# Mutating a minibinder against a Rhizobium/Agrobacterium response regulatory domain

Target sequence: MDIDVQKDRTIVAIAADDAMLRSLAFALGVEGFHVLGCASWRAARPLIAGSVCVIVDVDICRKDADARRSLEDSANRIIVLTDGMPSPEAARNHRLVAKPLEGSDILAEVDRFRRALGTNT

Starting binder sequence: HITKSEFIYSIFEPNFATKKLKELKKIEKEQGDKMSEEEKIKLRKLKKKLIIVIIISLIKIIIYLIQNNN

Co-folded model of the target and the binder:
């Protein structure tokens, strides 16, 4: 299978934790995805439109009202990384993956969004 | 210095890498004769990378545990 669409392979990952971003980049990179790691929602915002989906640490959603507001606009392409604590109602409208990450779980959710983007892959 | 977060992810990365190695070995066994030379080279490189990540993760775990015995 030869997928030549770079946007179909680009993921924006948002978290303050560099170790988590590196772990995501490793797991997703093994499958051919390009991970753009951002420490804040503000840094990620211009990159979201060019990505197949967004992976965001729930801590970002809790601390940034602009992030929560923006998530409502992009709800069908968002994966939220949870820590087992109660989440806002907006987080319930997105796919959830528990921390710490097992790469197989995140890949399954990313692949669902890639297919849902309507491309023949 | 290995942080607590780095330690936690070093515990989980070998599990993912091992699972992926098993998948690659299955693909190689089932489709090896049909694979191009370029594909065989890419597969070898990926397997080597996965093994290196496992080794590095174990080293990180050991370093973190040493740091926390002080």
């Amino acid at each position: 299978m030869d997928i030549d669409v770079q946007k179909d392979r680009t993921i924006v990952a948002i978290a303050a934790d560099d170790a988590m971003l590196r772990s995501l980049a490793f797991a997703l990179g093994v499958e051919g995805f390009h991970v753009l790691g951002c420490a804040s929602w503000r840094a990620a915002r211009p990159l979201i439109a060019g990505s197949v989906c967004v992976i965001v640490d729930v801590d970002i959603c809790r601390k940034d009202a602009d992030a929560r507001r923006s998530l409502e606009d992009s709800a069908n392409r968002i994966i939220v990384l949870t820590d087992g604590m109660p989440s806002p109602e907006a987080a319930r409208n997105h796919r959830l993956v528990a921390k710490p990450l097992e790469g197989s779980d995140i890949l399954a959710e990313v692949d669902r969004f890639r297919r849902a983007l309507g491309t023949n892959t | 210095h290995i942080t607590k977060s780095e330690f936690i992810y070093s515990i989980f990365e070998p599990n993912f890498a091992t699972k992926k190695l098993k998948e690659l070995k299955k693909i190689e066994k089932e489709q090896g004769d049909k694979m191009s030379e370029e594909e065989k080279i890419k597969l070898r490189k990926l397997k080597k990378k996965l093994i290196i990540v496992i080794i590095i993760s174990l080293i990180k775990i050991i370093i973190y545990l040493i740091q926390n015995n002080n």

The target was a response regulatory domain-containing protein from the Rhizobium/Agrobacterium group. Its site combined a helical face, running from Ala19 to Glu31, with the stretch from Pro100 to Leu107. Hydrophobic target residues such as Phe26, Val30 and Leu101 lay alongside polar Ser23 and charged Asp17, Arg22 and Glu31.

The 70-residue binder met this surface mainly through its first helix. Every structure and binding outcome described here came from computation, not experiment. Each design was compared with the parent sequence, meaning the best one up to that point.

## Design 1: Phe12Gln and Lys19Arg

Phe12Gln with Lys19Arg was predicted to bind more weakly than the parent sequence. In the binder's first helix, Phe12 had rested against target Pro100 and Glu102, while Lys19 grazed target Ser104. The mutant could not be placed reliably. Losing the aromatic ring was a plausible cause, but the two mutations were not separated.

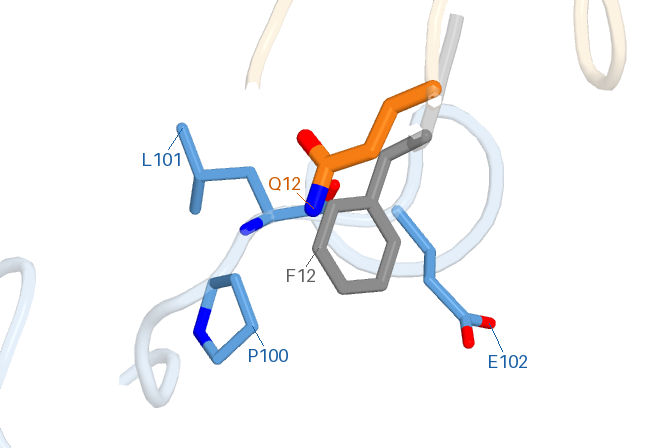
Phe12Gln beside target Pro100, Leu101 and Glu102, with the old side chain gray, the new one orange and target residues blue. These views use one predicted model apiece and draw its polar contacts as dashes; the discussion ignores those that don't recur across predictions.

## Design 2: Glu13Asn

Glu13Asn came out far behind in the prediction. Binder Glu13, in the first helix, had hydrogen-bonded to target Ser23 and leaned on target Phe26. The shorter asparagine may have reached them less easily in this background, although no dependable pose was available to check.

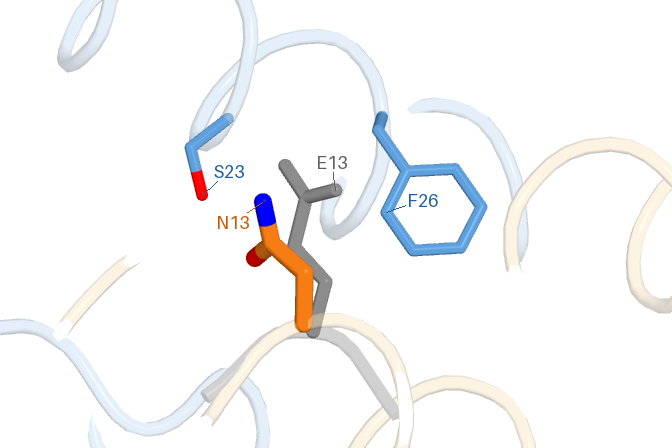
Glu13Asn laid onto the parent pose, near target Ser23 and Phe26.

## Design 3: Asn15Asp and Lys49Tyr

Predicted affinity was lower with Asn15Asp in the first helix and Lys49Tyr in the second. Both mutations made the binder more negative, and its placement became uncertain. Neither original residue had touched the target consistently, so contacts did not explain the loss.

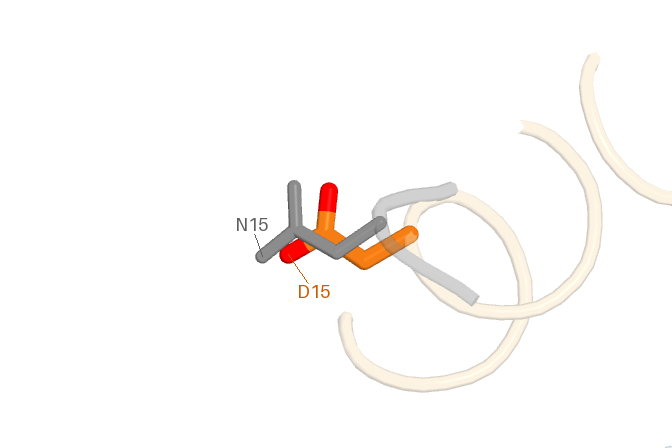
Asn15Asp laid onto the parent pose, with no target residue close enough to draw.

## Design 4: Glu13Lys

Glu13Lys was far inferior by the score. A long, positive side chain replaced the carboxylate that had hydrogen-bonded to target Ser23 beside Phe26, and no reliable pose emerged. Charged lysine cannot accept a hydrogen bond, which may have mattered here.

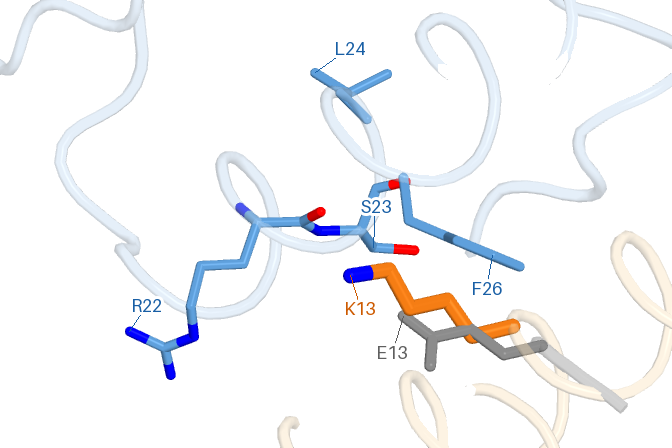
Glu13Lys superimposed on the parent pose, with target Arg22, Ser23, Leu24 and Phe26.

## Design 5: Glu13Asp

Glu13Asp was predicted to bind much more weakly. Aspartate kept the charge but was one methylene shorter, and the binder again lacked a trustworthy placement. Charge alone therefore seemed insufficient: the starting binder may have needed both glutamate's reach and its chemistry at target Ser23 and Phe26.

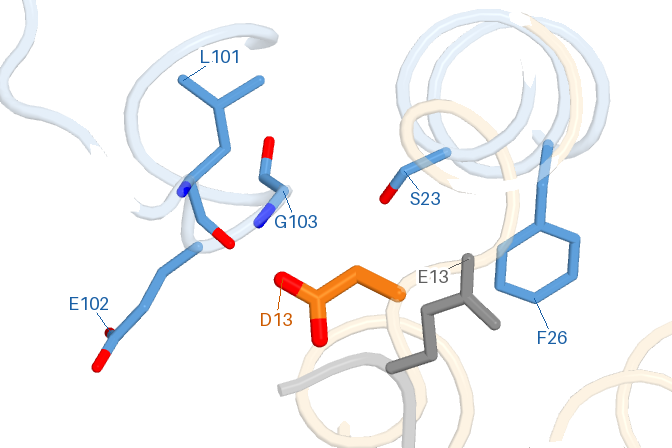
Glu13Asp laid onto the parent pose, with target Ser23, Phe26 and Leu101 to Gly103.

## Design 6: Glu6Met

With Glu6Met, predicted affinity was far lower. Binder Glu6, early in the first helix, had touched target Ala19 and formed a salt bridge with target Arg22. Neutral methionine could not supply that charge pairing, a likely reason why no dependable pose was found.

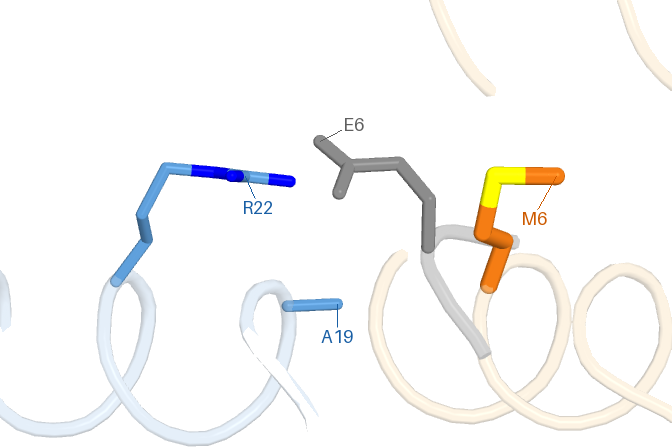
Glu6Met superimposed on the parent pose, beside target Ala19 and Arg22.

## Design 7: Pro14Leu

Pro14Leu was predicted to bind much more tightly, and this design became the parent sequence. Neither proline nor leucine made steady contact with the target, but their neighbors' contacts changed. The backbone of binder Tyr9 gained a hydrogen bond to target Ser23, and binder Phe12 left target Pro100 while picking up target Ser23 and Ala27.

Proline lacks a backbone NH and tends to distort helices. Replacing it with helix-friendly leucine probably let the first helix sit more closely along the target.

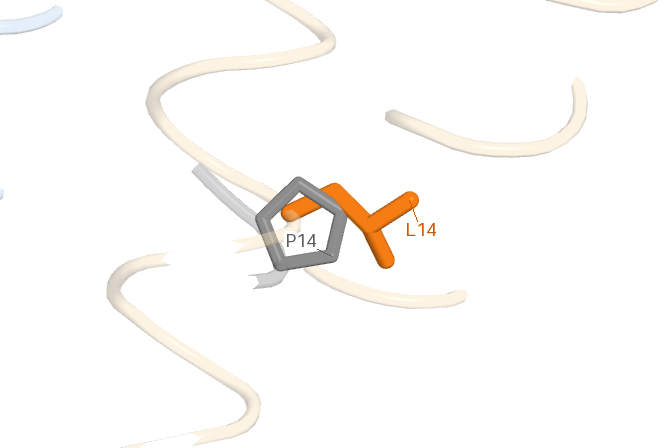
Pro14Leu, with no target residue near enough to show.

## Design 8: Gln31Glu

Gln31Glu came out about level in the prediction and was not kept. Neither residue at this position, far along the first helix, engaged the target steadily, consistent with the added charge mattering little.

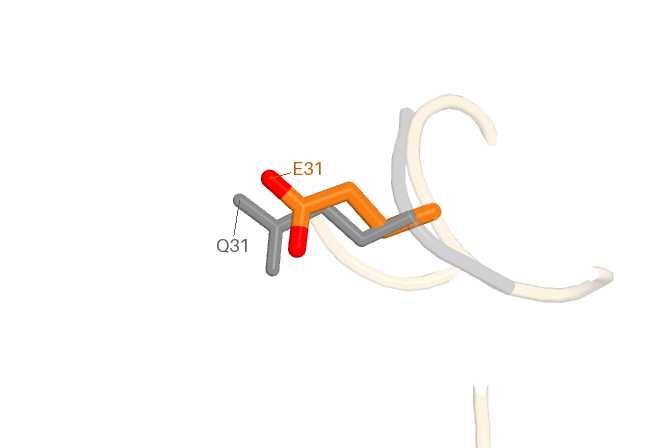
Gln31Glu, with no target residue within drawing range.

## Design 9: Phe12Met and Ala17Ile

Together, Phe12Met and Ala17Ile came out far behind in the prediction. In the parent sequence, Phe12 nestled among target Ser23, Ala27, Leu101, Glu102, Gly103 and Ile106, and binder Ala17 met target Phe26. The mutant's placement was unresolved. Loss of the broad ring, crowding by the branched isoleucine, or both could have been responsible.

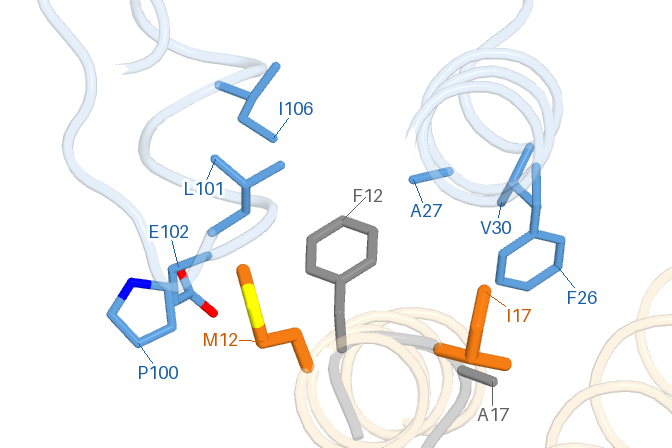
Phe12Met and Ala17Ile laid onto the parent pose, with target residues including Phe26, Ala27, Leu101 and Ile106.

## Design 10: Lys19Phe and Leu50Tyr

The design carrying Lys19Phe and Leu50Tyr was far inferior by the score. Binder Lys19 had only brushed target Ser104, whereas binder Leu50 reached from the second helix to target Phe26. A bulkier tyrosine might have fitted poorly against that ring, but with two mutations and no reliable pose, the cause stayed open.

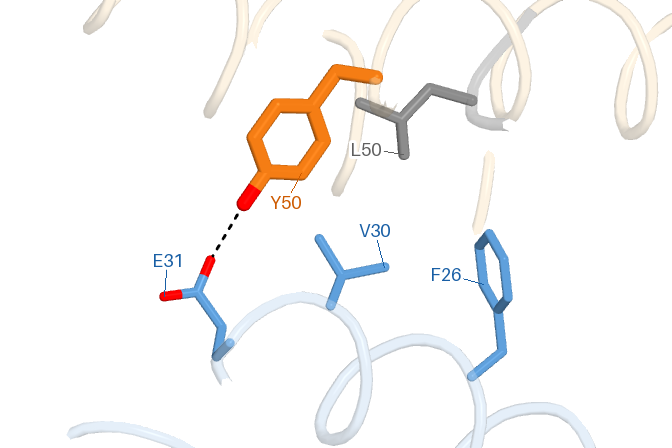
Leu50Tyr with target Phe26, Val30 and Glu31.

## Design 11: Ser5Arg

Ser5Arg gave a much lower predicted affinity. Near the start of the first helix, serine's hydrogen bond to target Asp17 became a salt bridge, but the backbone of binder Tyr9 lost its hydrogen bond to target Ser23. Accommodating the long arginine may have nudged the helix away, costing more than the charge pair returned.

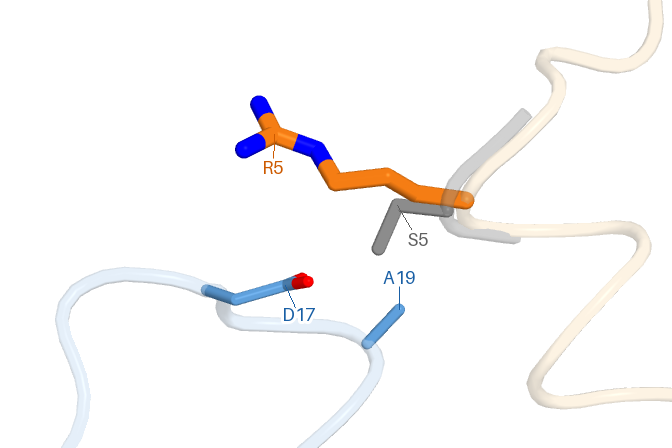
Ser5Arg beside target Asp17 and Ala19.

## Design 12: Lys20Phe

Lys20Phe was predicted to bind far more weakly. Binder Lys20, in the first helix, had lain against target Val30 and formed a salt bridge with target Glu31. Phenylalanine touched both but offered no charge, suggesting that nonpolar contact could not replace the ion pair.

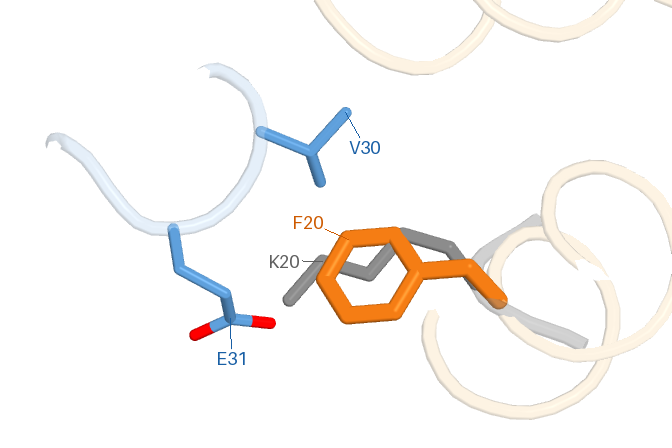
Lys20Phe next to target Val30 and Glu31.

## Design 13: Glu13Asn and Lys47Met

Glu13Asn with Lys47Met came out ahead in the prediction, and both joined Pro14Leu in the parent sequence. Like glutamate, binder Asn13 hydrogen-bonded to target Ser23 and touched target Phe26, though it no longer pressed against the serine. Position 47, in the second helix, had no steady target contact before or after.

These contacts did not explain the gain, and neither mutation could be credited alone. Glu13Asn had fallen far behind while binder Pro14 was present, so its effect apparently depended on Leu14, Met47 or both.

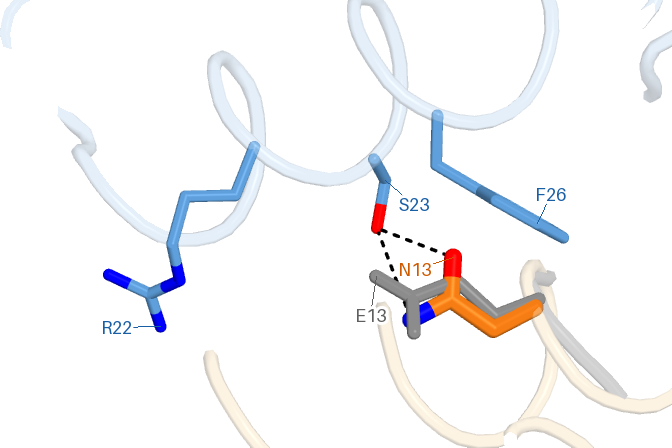
Glu13Asn with target Arg22, Ser23 and Phe26.

## Design 14: Phe16Leu

Phe16Leu was inferior by the score. From the middle of the first helix, binder Phe16 had spanned target Phe26, Ala27, Val30, Gly103 and Leu107. Leucine reached only target Phe26 and Ala27, and the backbone hydrogen bond from binder Tyr9 to target Ser23 disappeared. The smaller side chain seemed unable to bridge both parts of the site.

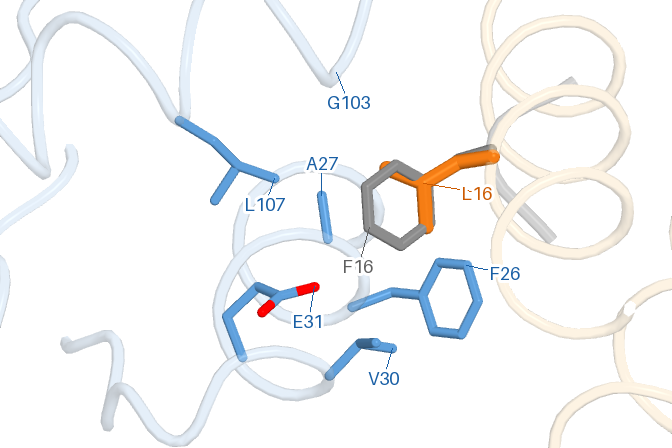
Phe16Leu among target Phe26, Ala27, Val30, Glu31, Gly103 and Leu107.

## Design 15: Lys19Met and Val53Leu

Predicted affinity was far lower for Lys19Met with Val53Leu. Binder position 19 still skimmed target Ser104, and position 53, in the second helix, still met target Phe26. However, binder Asn13 and Ala17 both lost contact with that ring. The larger leucine may have disturbed the fit around it, though this mutation was not tested alone.

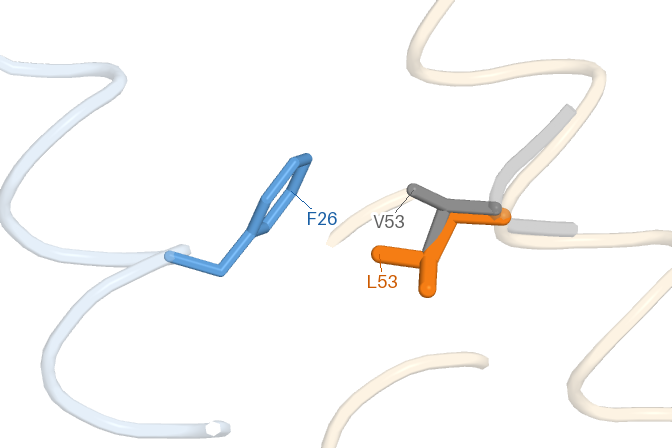
Val53Leu beside target Phe26.

## Design 16: Lys20His

Lys20His was predicted to bind more weakly. Histidine stayed against target Val30 but made a hydrogen bond to target Glu31 in place of the salt bridge. As with phenylalanine, the result suggested that this acidic edge preferred a fully positive partner.

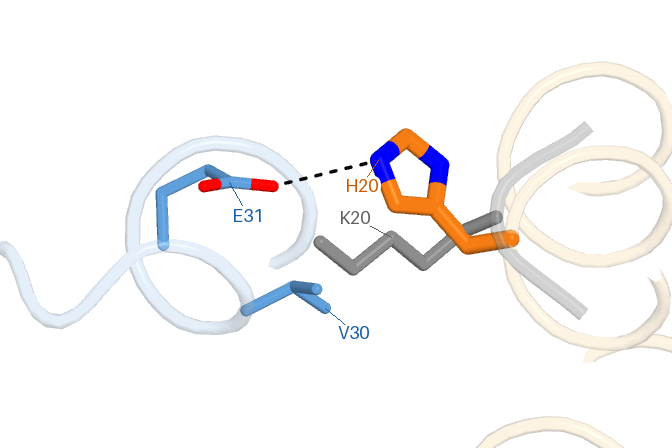
Lys20His next to target Val30 and Glu31.

## Design 17: Asn13Asp and Phe16Trp

Asn13Asp with Phe16Trp came out far behind in the prediction, and the binder shifted. Position 13 left target Ser23 and Phe26 to touch target Pro100 and hydrogen-bond to the target backbone at Leu101 and Glu102. Binder Trp16 lay against target Asp83, Lys99 and Pro100, away from the patch that phenylalanine had covered. Added charge, added bulk or both may have driven the move.

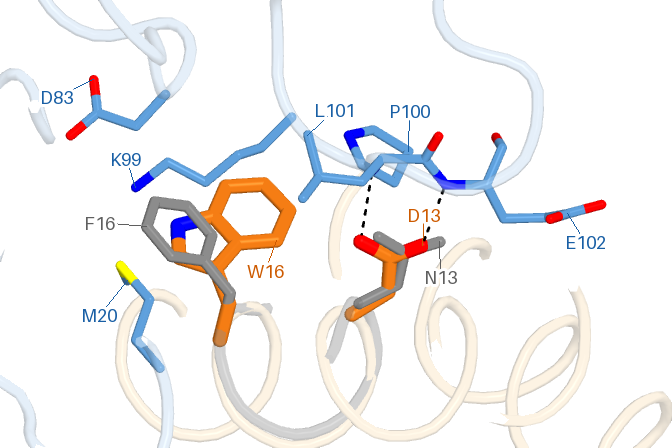
Asn13Asp and Phe16Trp, with the old binder laid onto the new pose, near target Met20, Asp83 and Lys99 to Glu102.

## Design 18: Phe12Tyr and Lys19Leu

Combining Phe12Tyr and Lys19Leu was far inferior by the score. In a different pose, binder Tyr12 kept target Ser23 and Leu101 but exchanged target Ala27, Glu102, Gly103 and Ile106 for Ala19 and Met20. Binder position 19 lost its faint contact with target Ser104. The added hydroxyl may have suited the snug phenylalanine site poorly, although its effect was not isolated.

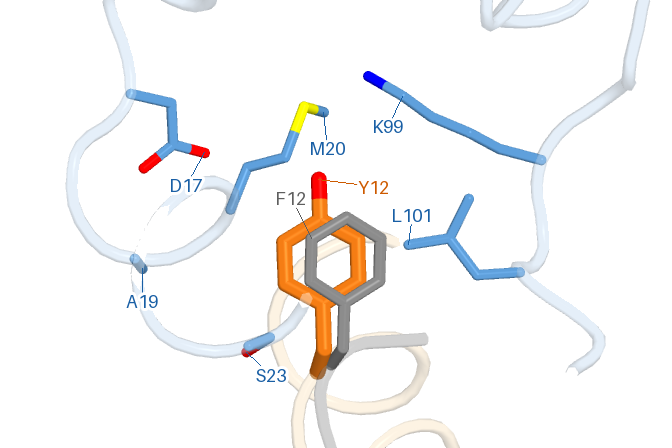
Phe12Tyr, with the old binder laid onto the new pose, near target residues including Ala19, Met20, Ser23 and Leu101.

## Design 19: Glu6Ile

Glu6Ile was predicted to bind much more weakly. The salt bridge to target Arg22 vanished, isoleucine found no lasting partner, and the binder adopted another pose. Together with Glu6Met, this suggested that the charge pair helped position the first helix.

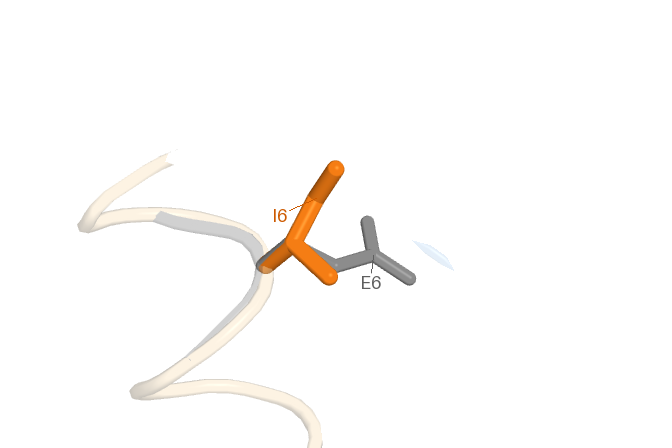
Glu6Ile, with the old binder laid onto the new pose and no target residue close enough to draw.

## The final design

The best sequence was design 13, carrying Glu13Asn, Pro14Leu and Lys47Met. It was predicted to bind far more tightly than the starting binder, and its interface was modelled with confidence.

Final binder sequence: HITKSEFIYSIFNLNFATKKLKELKKIEKEQGDKMSEEEKIKLRKLMKKLIIVIIISLIKIIIYLIQNNN

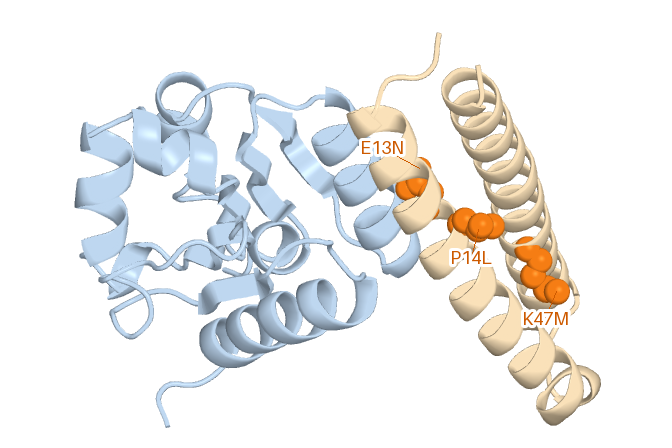
The final complex, with the target pale blue, the binder pale orange and the side chains changed by Glu13Asn, Pro14Leu and Lys47Met as orange spheres.

## What this target wants from a binder

The predictions favored a first helix with leucine in place of proline at position 14, presenting an aromatic row of Tyr9, Phe12 and Phe16. These rings bridged the target's helical face and its Leu101 to Leu107 stretch. Compact aliphatic residues, binder Ala17, Leu50 and Val53, gathered around target Phe26.

The favored polar partners were a small hydrogen-bonding Ser5 for target Asp17, an acidic Glu6 for target Arg22 and a positive Lys20 for target Glu31. Target Ser23 took hydrogen bonds from the binder's Tyr9 backbone and from position 13, where asparagine was favored only alongside Leu14 and Met47.

The predictions disfavored giving up either salt bridge, placing arginine at binder position 5 or shrinking Phe16 to leucine. Replacing Phe12, enlarging Phe16 or adding bulk around target Phe26 also looked best avoided, though that evidence came only from paired mutations.